# Reading a nanobody interface on ferrous iron transport protein A

The target, ferrous iron transport protein A from Ignavibacteria: MTKKNVKHKLKSETLDTVKKGMKVIIATLPDGIEKAQLIRLGITKGSVVLCLERLPGGTIVLKRNRQEIAIGYPLAKKIKFSPDDNA

The starting binder, a 120-residue nanobody: EVQLLESGGGEVQPGGSLRLSCAASGFTVSDYLMSWYRQAPGKQREWVSVILNNGQIHYAESVKGRFTISRDNAKNTLYLQMSSLRAEDTAVYYCAKTDVDGGRYSTDYWGQGTLVTVKP

Folding the sequences together gives this model.
């Protein structure tokens, strides 16, 4: 009955798989220019973000504090997260 | 209390234009992700456009170049300017606010909708 939910908490997944309403912790950022872009947007390792919306085409809209941040599919595939246990 | 009141729908000839409005109360439009959706008879509600609180804008591929989302913070109102309208744009159009409820899950608030009919 509940075994499905427990197993998914242990996997490190990329941000393109995050679902609307999930609260997650950013685990891994890509290197280089994309890392700098994410840092400028306030996304770093350990950031707690909520997925506000998934747009067609794979763009993910995150909320961090009061800021809404759009991440396109190619970049979202390079960002790993873990679930926020408080969710 | 959150309220969203859509207006501006009506009948229009193909190639025509309409401007939809969504008057908001109970919150500040520019602080939240605001969207337009539409639902044609017998179809699922589909996303049309979004404006983020930082001003970033995205459109569904089917409306790019024809529709423009905007907001007027002084009037606390969201707009959808529709141009080059086609029969397939006939639908009830809904304004939506997306929020975070208690920092947990996102919550959408919806208006009642406004009907746009593009005559054949």
């Amino acid at each position: 009955m509940t075994k499905k939910n427990v197993k998914h908490k242990l996997k490190s997944e990329t941000l393109d798989t995050v679902k609307k309403g999930m609260k997650v912790i950013i685990a891994t950022l890509p290197d280089g220019i994309e890392k700098a872009q994410l840092i400028r947007l306030g996304i770093t390792k350990g950031s707690v973000v909520l997925c506000l919306e998934r747009l067609p085409g794979g763009t993910i809209v995150l909320k961090r504090n009061r800021q809404e941040i759009a991440i396109g599919y190619p970049l979202a595939k390079k960002i790993k997260f873990s679930p926020d246990d408080n969710a | 209390e959150v309220q969203l009141l859509e207006s501006g729908g009506g009948e229009v000839q193909p190639g025509g234009s309409l401007r939809l409005s969504c008057a908001a109360s109970g919150f500040t439009v520019s602080d939240y992700l605001m969207s337009w959706y539409r639902q044609a008879p017998g179809k699922q509600r589909e996303w049309v456009s979004v404006i983020l609180n930082n001003g970033q804008i995205h459109y569904a591929e089917s409306v790019k170049g024809r529709f423009t989302i905007s907001r007027d913070n002084a009037k606390n109102t969201l707009y959808l300017q529709m141009s080059s309208l086609r029969a397939e744009d006939t639908a009830v159009y809904y304004c939506a606010k997306t929020d975070v409820d208690g920092g947990r899950y996102s919550t959408d608030y919806w208006g009642q909708g406004t009907l746009v009919t593009v005559k054949p």

The site lies mostly on the target's strands, where nonpolar L50, L52, L55, V61, I69 and A70 sit alongside charged K20, E53, R66 and E68. Numbering is sequential along each chain and follows no antibody scheme. All structures and binding changes here are computed, not measured.

## D31Y and N53H

Problem: Binder D31 (CDR1) grazes target R66 and E68, while binder N53 (CDR2) hydrogen-bonds to both their backbones. True or false: D31Y with N53H weakens predicted binding.

Solution: True. The candidate has no reliable pose, and the two replacements' effects cannot be separated here.

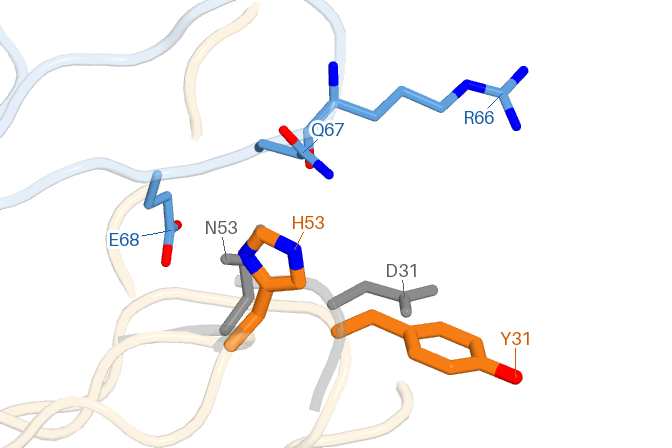
N53H and D31Y near target R66, Q67 and E68, with old side chains gray, new ones orange and target residues blue. The close-ups each come from a single predicted structure, whose polar contacts are dashed; only those that persist from model to model count as bonds in the text.

## N54D and R104Y

Problem: Binder N54 (CDR2) hydrogen-bonds to target E68's backbone, and binder R104 (CDR3) brushes target G21, K23 and L50. Is N54D with R104Y worth synthesizing for tighter binding?

Solution: No, it is predicted to bind worse, and its placement is uncertain. Aspartate might repel target E68, but either replacement could be responsible.

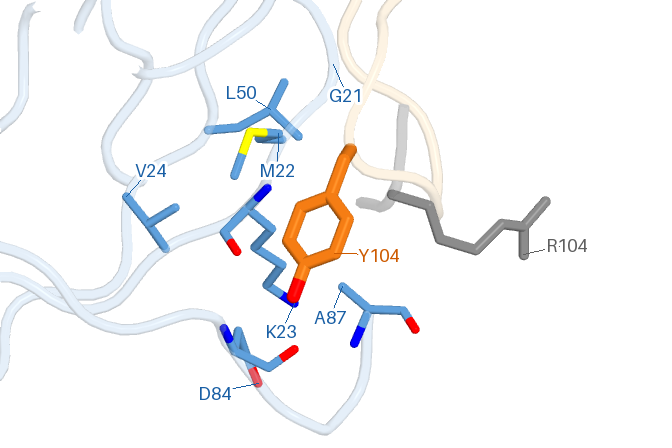
R104Y overlaid on the earlier pose, near target G21, K23 and L50.

## S106Y

Problem: Binder S106 (CDR3) rests against target L52. Which ranks higher, S106Y or the best design so far?

Solution: The best design so far, still the starting sequence, is predicted to bind more strongly. The candidate lacks a dependable pose, perhaps because tyrosine is too bulky here.

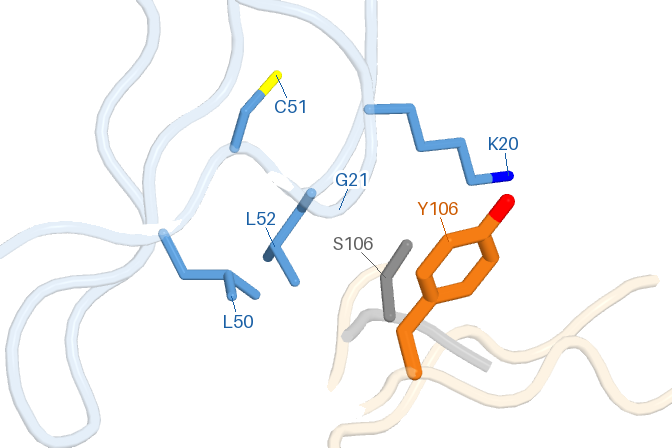
S106Y overlaid on the earlier pose, near target K20, G21 and L52.

## D108Q

Problem: Binder D108 (CDR3) forms a salt bridge with target K20 but lies near the like-charged target E53. Is D108Q a stronger binder?

Solution: No, it is predicted to be weaker, with no clear binding geometry. The salt bridge probably outweighs the nearby repulsion.

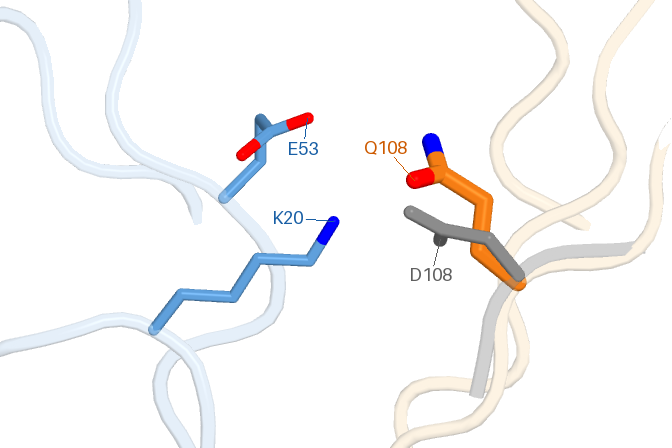
D108Q overlaid on the earlier pose, near target K20 and E53.

## S106P

Problem: Binder S106 leans only on target L52. Does S106P help or harm?

Solution: It helps predicted binding greatly and becomes the best design so far. Proline contacts target K20, G21 and L52. Binder Q56 gains contact with target A70, while binder T98 leaves target L52. The compact ring may fit this surface while stiffening CDR3.

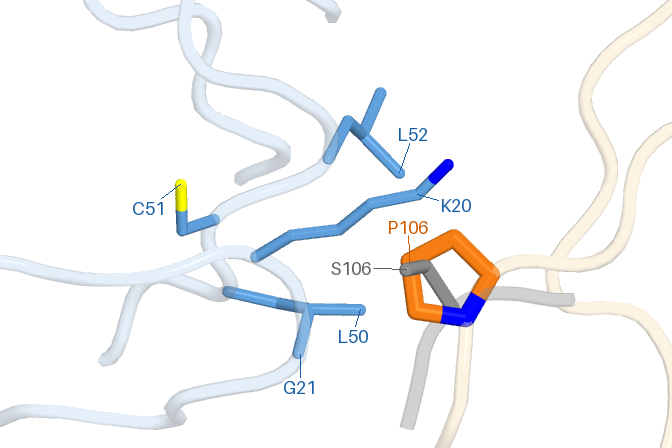
S106P beside target K20, G21 and L52.

## Q56H

Problem: Binder Q56 (CDR2) lies against target A70 and hydrogen-bonds to its backbone. Is Q56H an improvement or a regression?

Solution: A large predicted regression, without a trustworthy pose. Histidine's rigid ring may be unable to reach the backbone as flexible glutamine does.

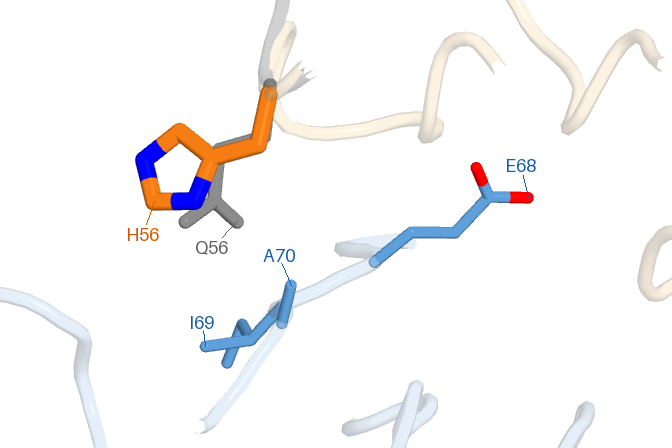
Q56H overlaid on the earlier pose, near target E68, I69 and A70.

## L33M

Problem: Binder L33 (CDR1) touches target L52 and V61, and its backbone hydrogen-bonds to target E68. True or false: L33M weakens binding.

Solution: False, predicted binding strengthens, and L33M is carried forward. Methionine keeps those contacts and adds target E53, although binder V50 loses target L55. The longer, flexible chain plausibly follows the surface better.

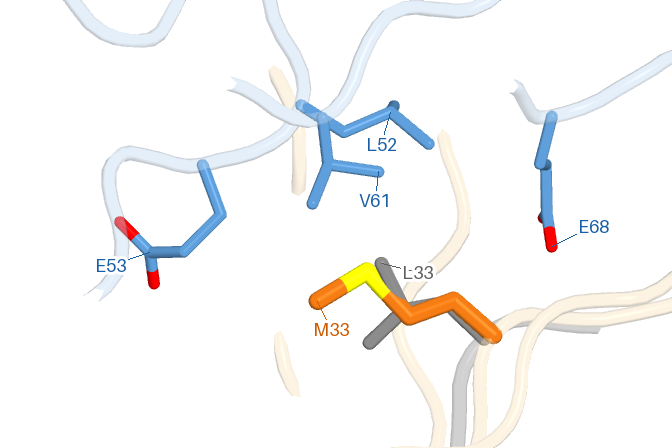
L33M beside target L52, E53, V61 and E68.

## M33D

Problem: Binder M33 now spans target L52, E53 and V61. Is M33D worth making for tighter binding?

Solution: No, it is expected to bind far worse, and no convincing pose emerges. Aspartate would put a charge against nonpolar side chains and near the target's acidic E53 and E68, both probably costly.

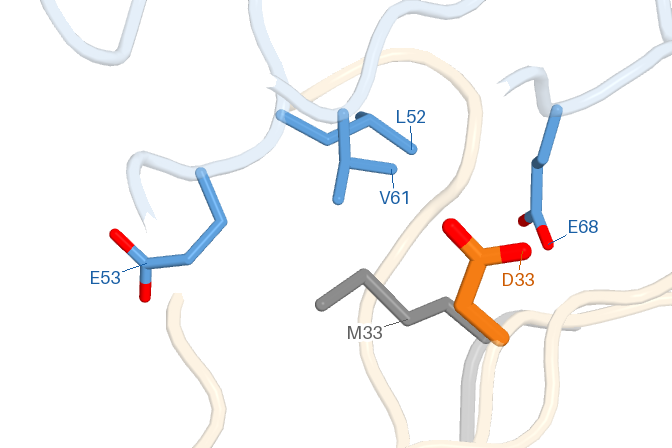
M33D overlaid on the earlier pose, near target L52, E53, V61 and E68.

## N54H and P106Y

Problem: Binder N54 bonds to target E68's backbone, and binder P106 meets target K20, G21 and L52. How does N54H with P106Y rank against the best design so far?

Solution: Far lower in predicted binding. Histidine preserves the backbone bond, but tyrosine retains only target K20. Binder Q56 and Y105 lose target A70 and G21 respectively, while binder Y37 gains a hydrogen bond to target E53. Disturbed packing is a plausible cause, though this pair isolates neither replacement.

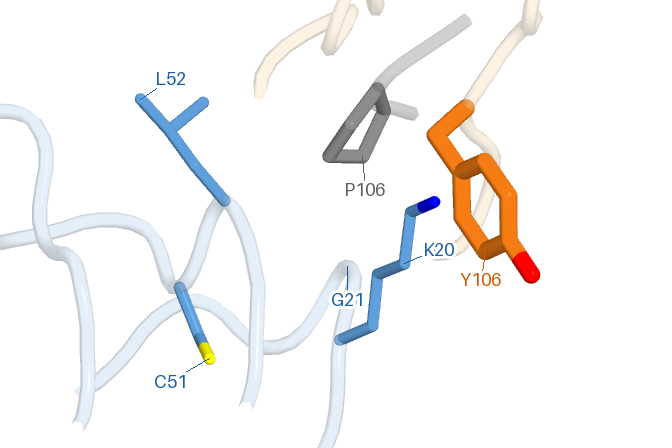
P106Y near target K20, G21 and L52.

## L52Y

Problem: The binder's own L52 (CDR2) nestles among target V61, E68, I69 and A70. Is L52Y a stronger binder?

Solution: No, it is predicted to be far weaker and cannot be placed reliably. This space may be too tight for a large ring with a polar tip.

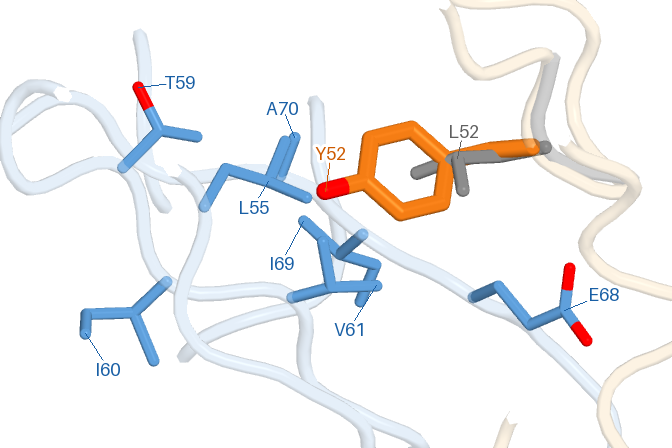
Binder L52Y overlaid on the earlier pose, near target V61, E68, I69 and A70.

## L52I and Y105Q

Problem: Binder L52 occupies that same patch, while binder Y105 (CDR3) rests on target G21. Does L52I with Y105Q help or harm?

Solution: Neither, by the prediction, so the pair is not kept. Isoleucine holds leucine's contacts, glutamine only skims target G21, and binder H58 gains target T59. A similarly sized aliphatic residue seems tolerable at binder position 52.

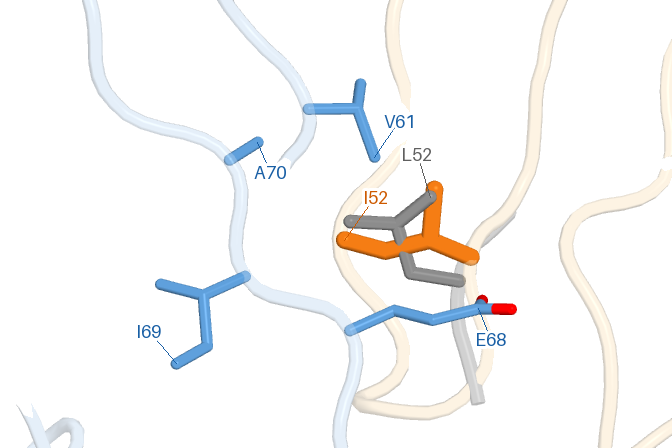
Binder L52I beside target V61, E68, I69 and A70.

## D31S and N53T

Problem: Binder D31 grazes target E68, and binder N53 bonds to the backbone of target R66 and E68. Is D31S with N53T an improvement or a regression?

Solution: A large predicted regression. Serine makes no lasting contact. Threonine still bonds to target E68 but lacks asparagine's bonds to the target backbone, and binder N54 and Q56 lose theirs too. Disruption of this CDR2 network may explain the pair's result.

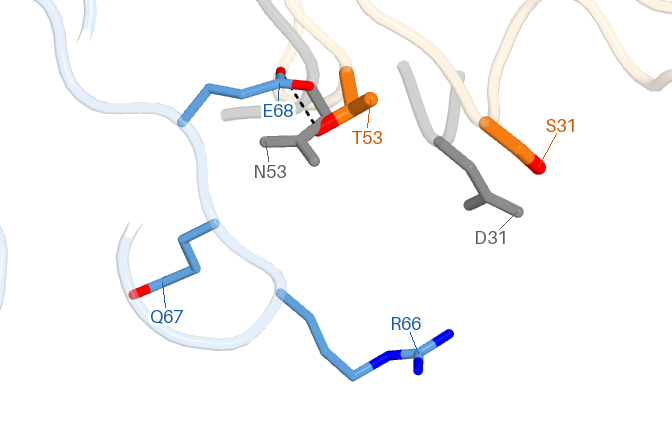
N53T and D31S near target R66, Q67 and E68.

## N53L

Problem: Binder N53 lies against target E68 and bonds to the target backbone there and at R66. True or false: N53L weakens binding.

Solution: True, predicted binding falls sharply, leaving no credible pose. Leucine is close to asparagine in size, but its side chain cannot hydrogen-bond, suggesting that the amide matters.

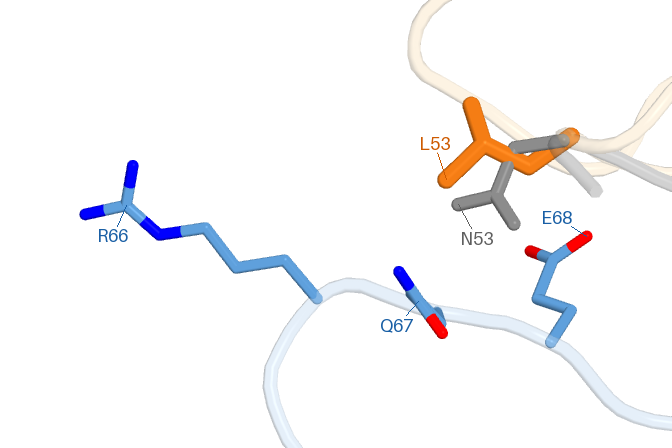
N53L with target R66, Q67 and E68.

## Y32R

Problem: Binder Y32 (CDR1) scarcely reaches target E68. Is Y32R worth synthesizing for tighter binding?

Solution: Probably not; predicted binding looks unchanged, and tyrosine stays. Arginine also only brushes target E68, so the opposite charges apparently gain little.

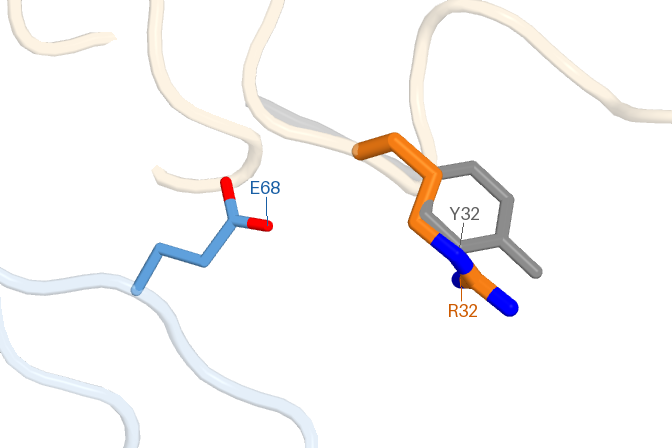
Y32R near target E68.

## H58L and D101P

Problem: Binder H58 (CDR2) touches target L55 and A70, while binder D101 (CDR3) has no consistent target contact. Which ranks higher, H58L with D101P or the best design so far?

Solution: The candidate is predicted to be stronger, and both replacements are kept. Leucine contacts target T59 instead, and proline makes no stable contact. Altered packing or a stiffer CDR3 could contribute, but neither can be credited alone.

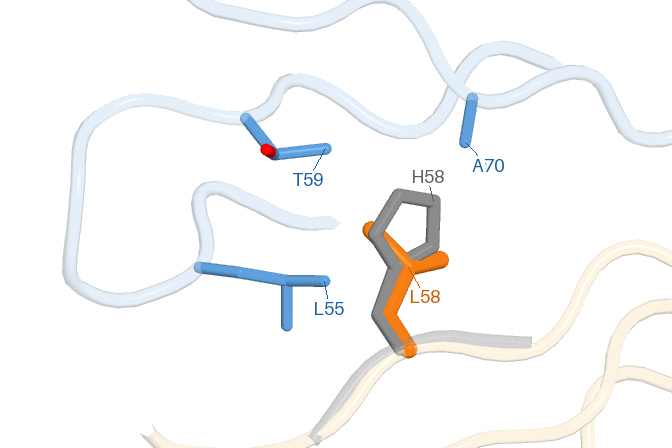
H58L near target L55, T59 and A70.

## N53Y

Problem: Binder N53 still bonds to the backbone of target R66 and E68. Is N53Y a stronger binder?

Solution: No, it is predicted to be far weaker. Tyrosine touches both residues and hydrogen-bonds to target R66, but the bonds to their backbone disappear. Binder M33 loses target V61, and binder L52 loses target I69 and A70, suggesting that the ring displaces its neighbours.

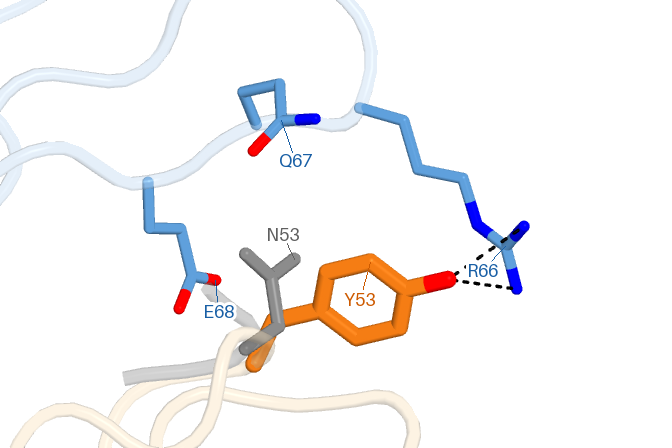
N53Y beside target R66, Q67 and E68.

## D31Y

Problem: Binder D31 makes only glancing contact with target E68. Does D31Y alone help or harm?

Solution: Neither; predicted binding is about the same, and aspartate stays. Tyrosine is equally peripheral. This points to N53H as the liability in the first candidate, although the background sequence differs.

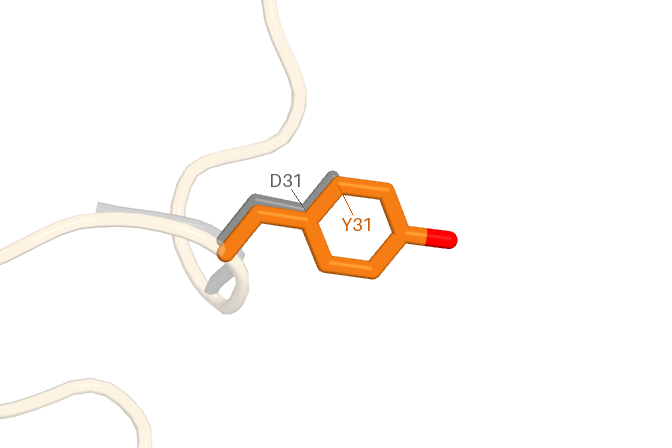
D31Y, with no target residue close enough to draw.

## P106Y

Problem: Binder P106 sits against target K20, G21 and L52. Is P106Y alone an improvement or a regression?

Solution: A large predicted regression. Tyrosine retains only target K20, and binder Y105 loses target K20 and G21. As with S106Y, the bulky ring probably keeps CDR3 from settling against the target.

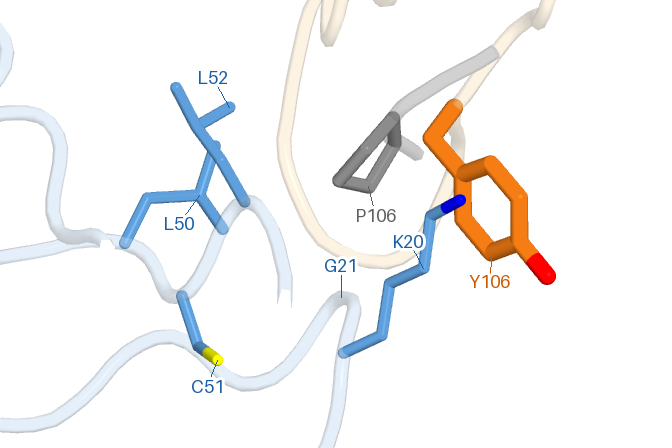
P106Y near target K20, G21, L50 and L52.

## What the target wants

The best design overall carries L33M, H58L, D101P and S106P, and is predicted to bind far better than the start.

Its sequence: EVQLLESGGGEVQPGGSLRLSCAASGFTVSDYMMSWYRQAPGKQREWVSVILNNGQILYAESVKGRFTISRDNAKNTLYLQMSSLRAEDTAVYYCAKTDVPGGRYPTDYWGQGTLVTVKP

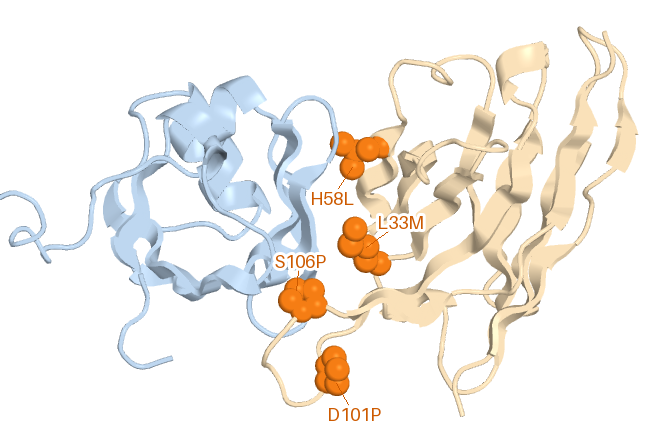
The final complex, with the target pale blue, the binder pale orange and side chains that differ from the start as orange spheres.

The predictions favor a binder whose CDR2 amides, N53, N54 and Q56, hydrogen-bond to the target backbone at R66, E68 and A70. The evidence is strongest for binder N53, since every candidate replacing it fares worse.

Around these bonds, they favor nonpolar binder side chains of suitable shape: methionine at 33 over target L52 and V61, leucine or possibly isoleucine at 52, and proline at 106 against target K20, G21 and L52. Binder D108 is best left paired with target K20. Binder L58 and P101 are supported only together, while binder W47 and V100 make contacts that remain untested.

The predictions argue against aspartate at binder position 33, histidine at 56, and tyrosine at 52 or 106. At the binder's peripheral positions 31 and 32, the single replacements tried make little difference.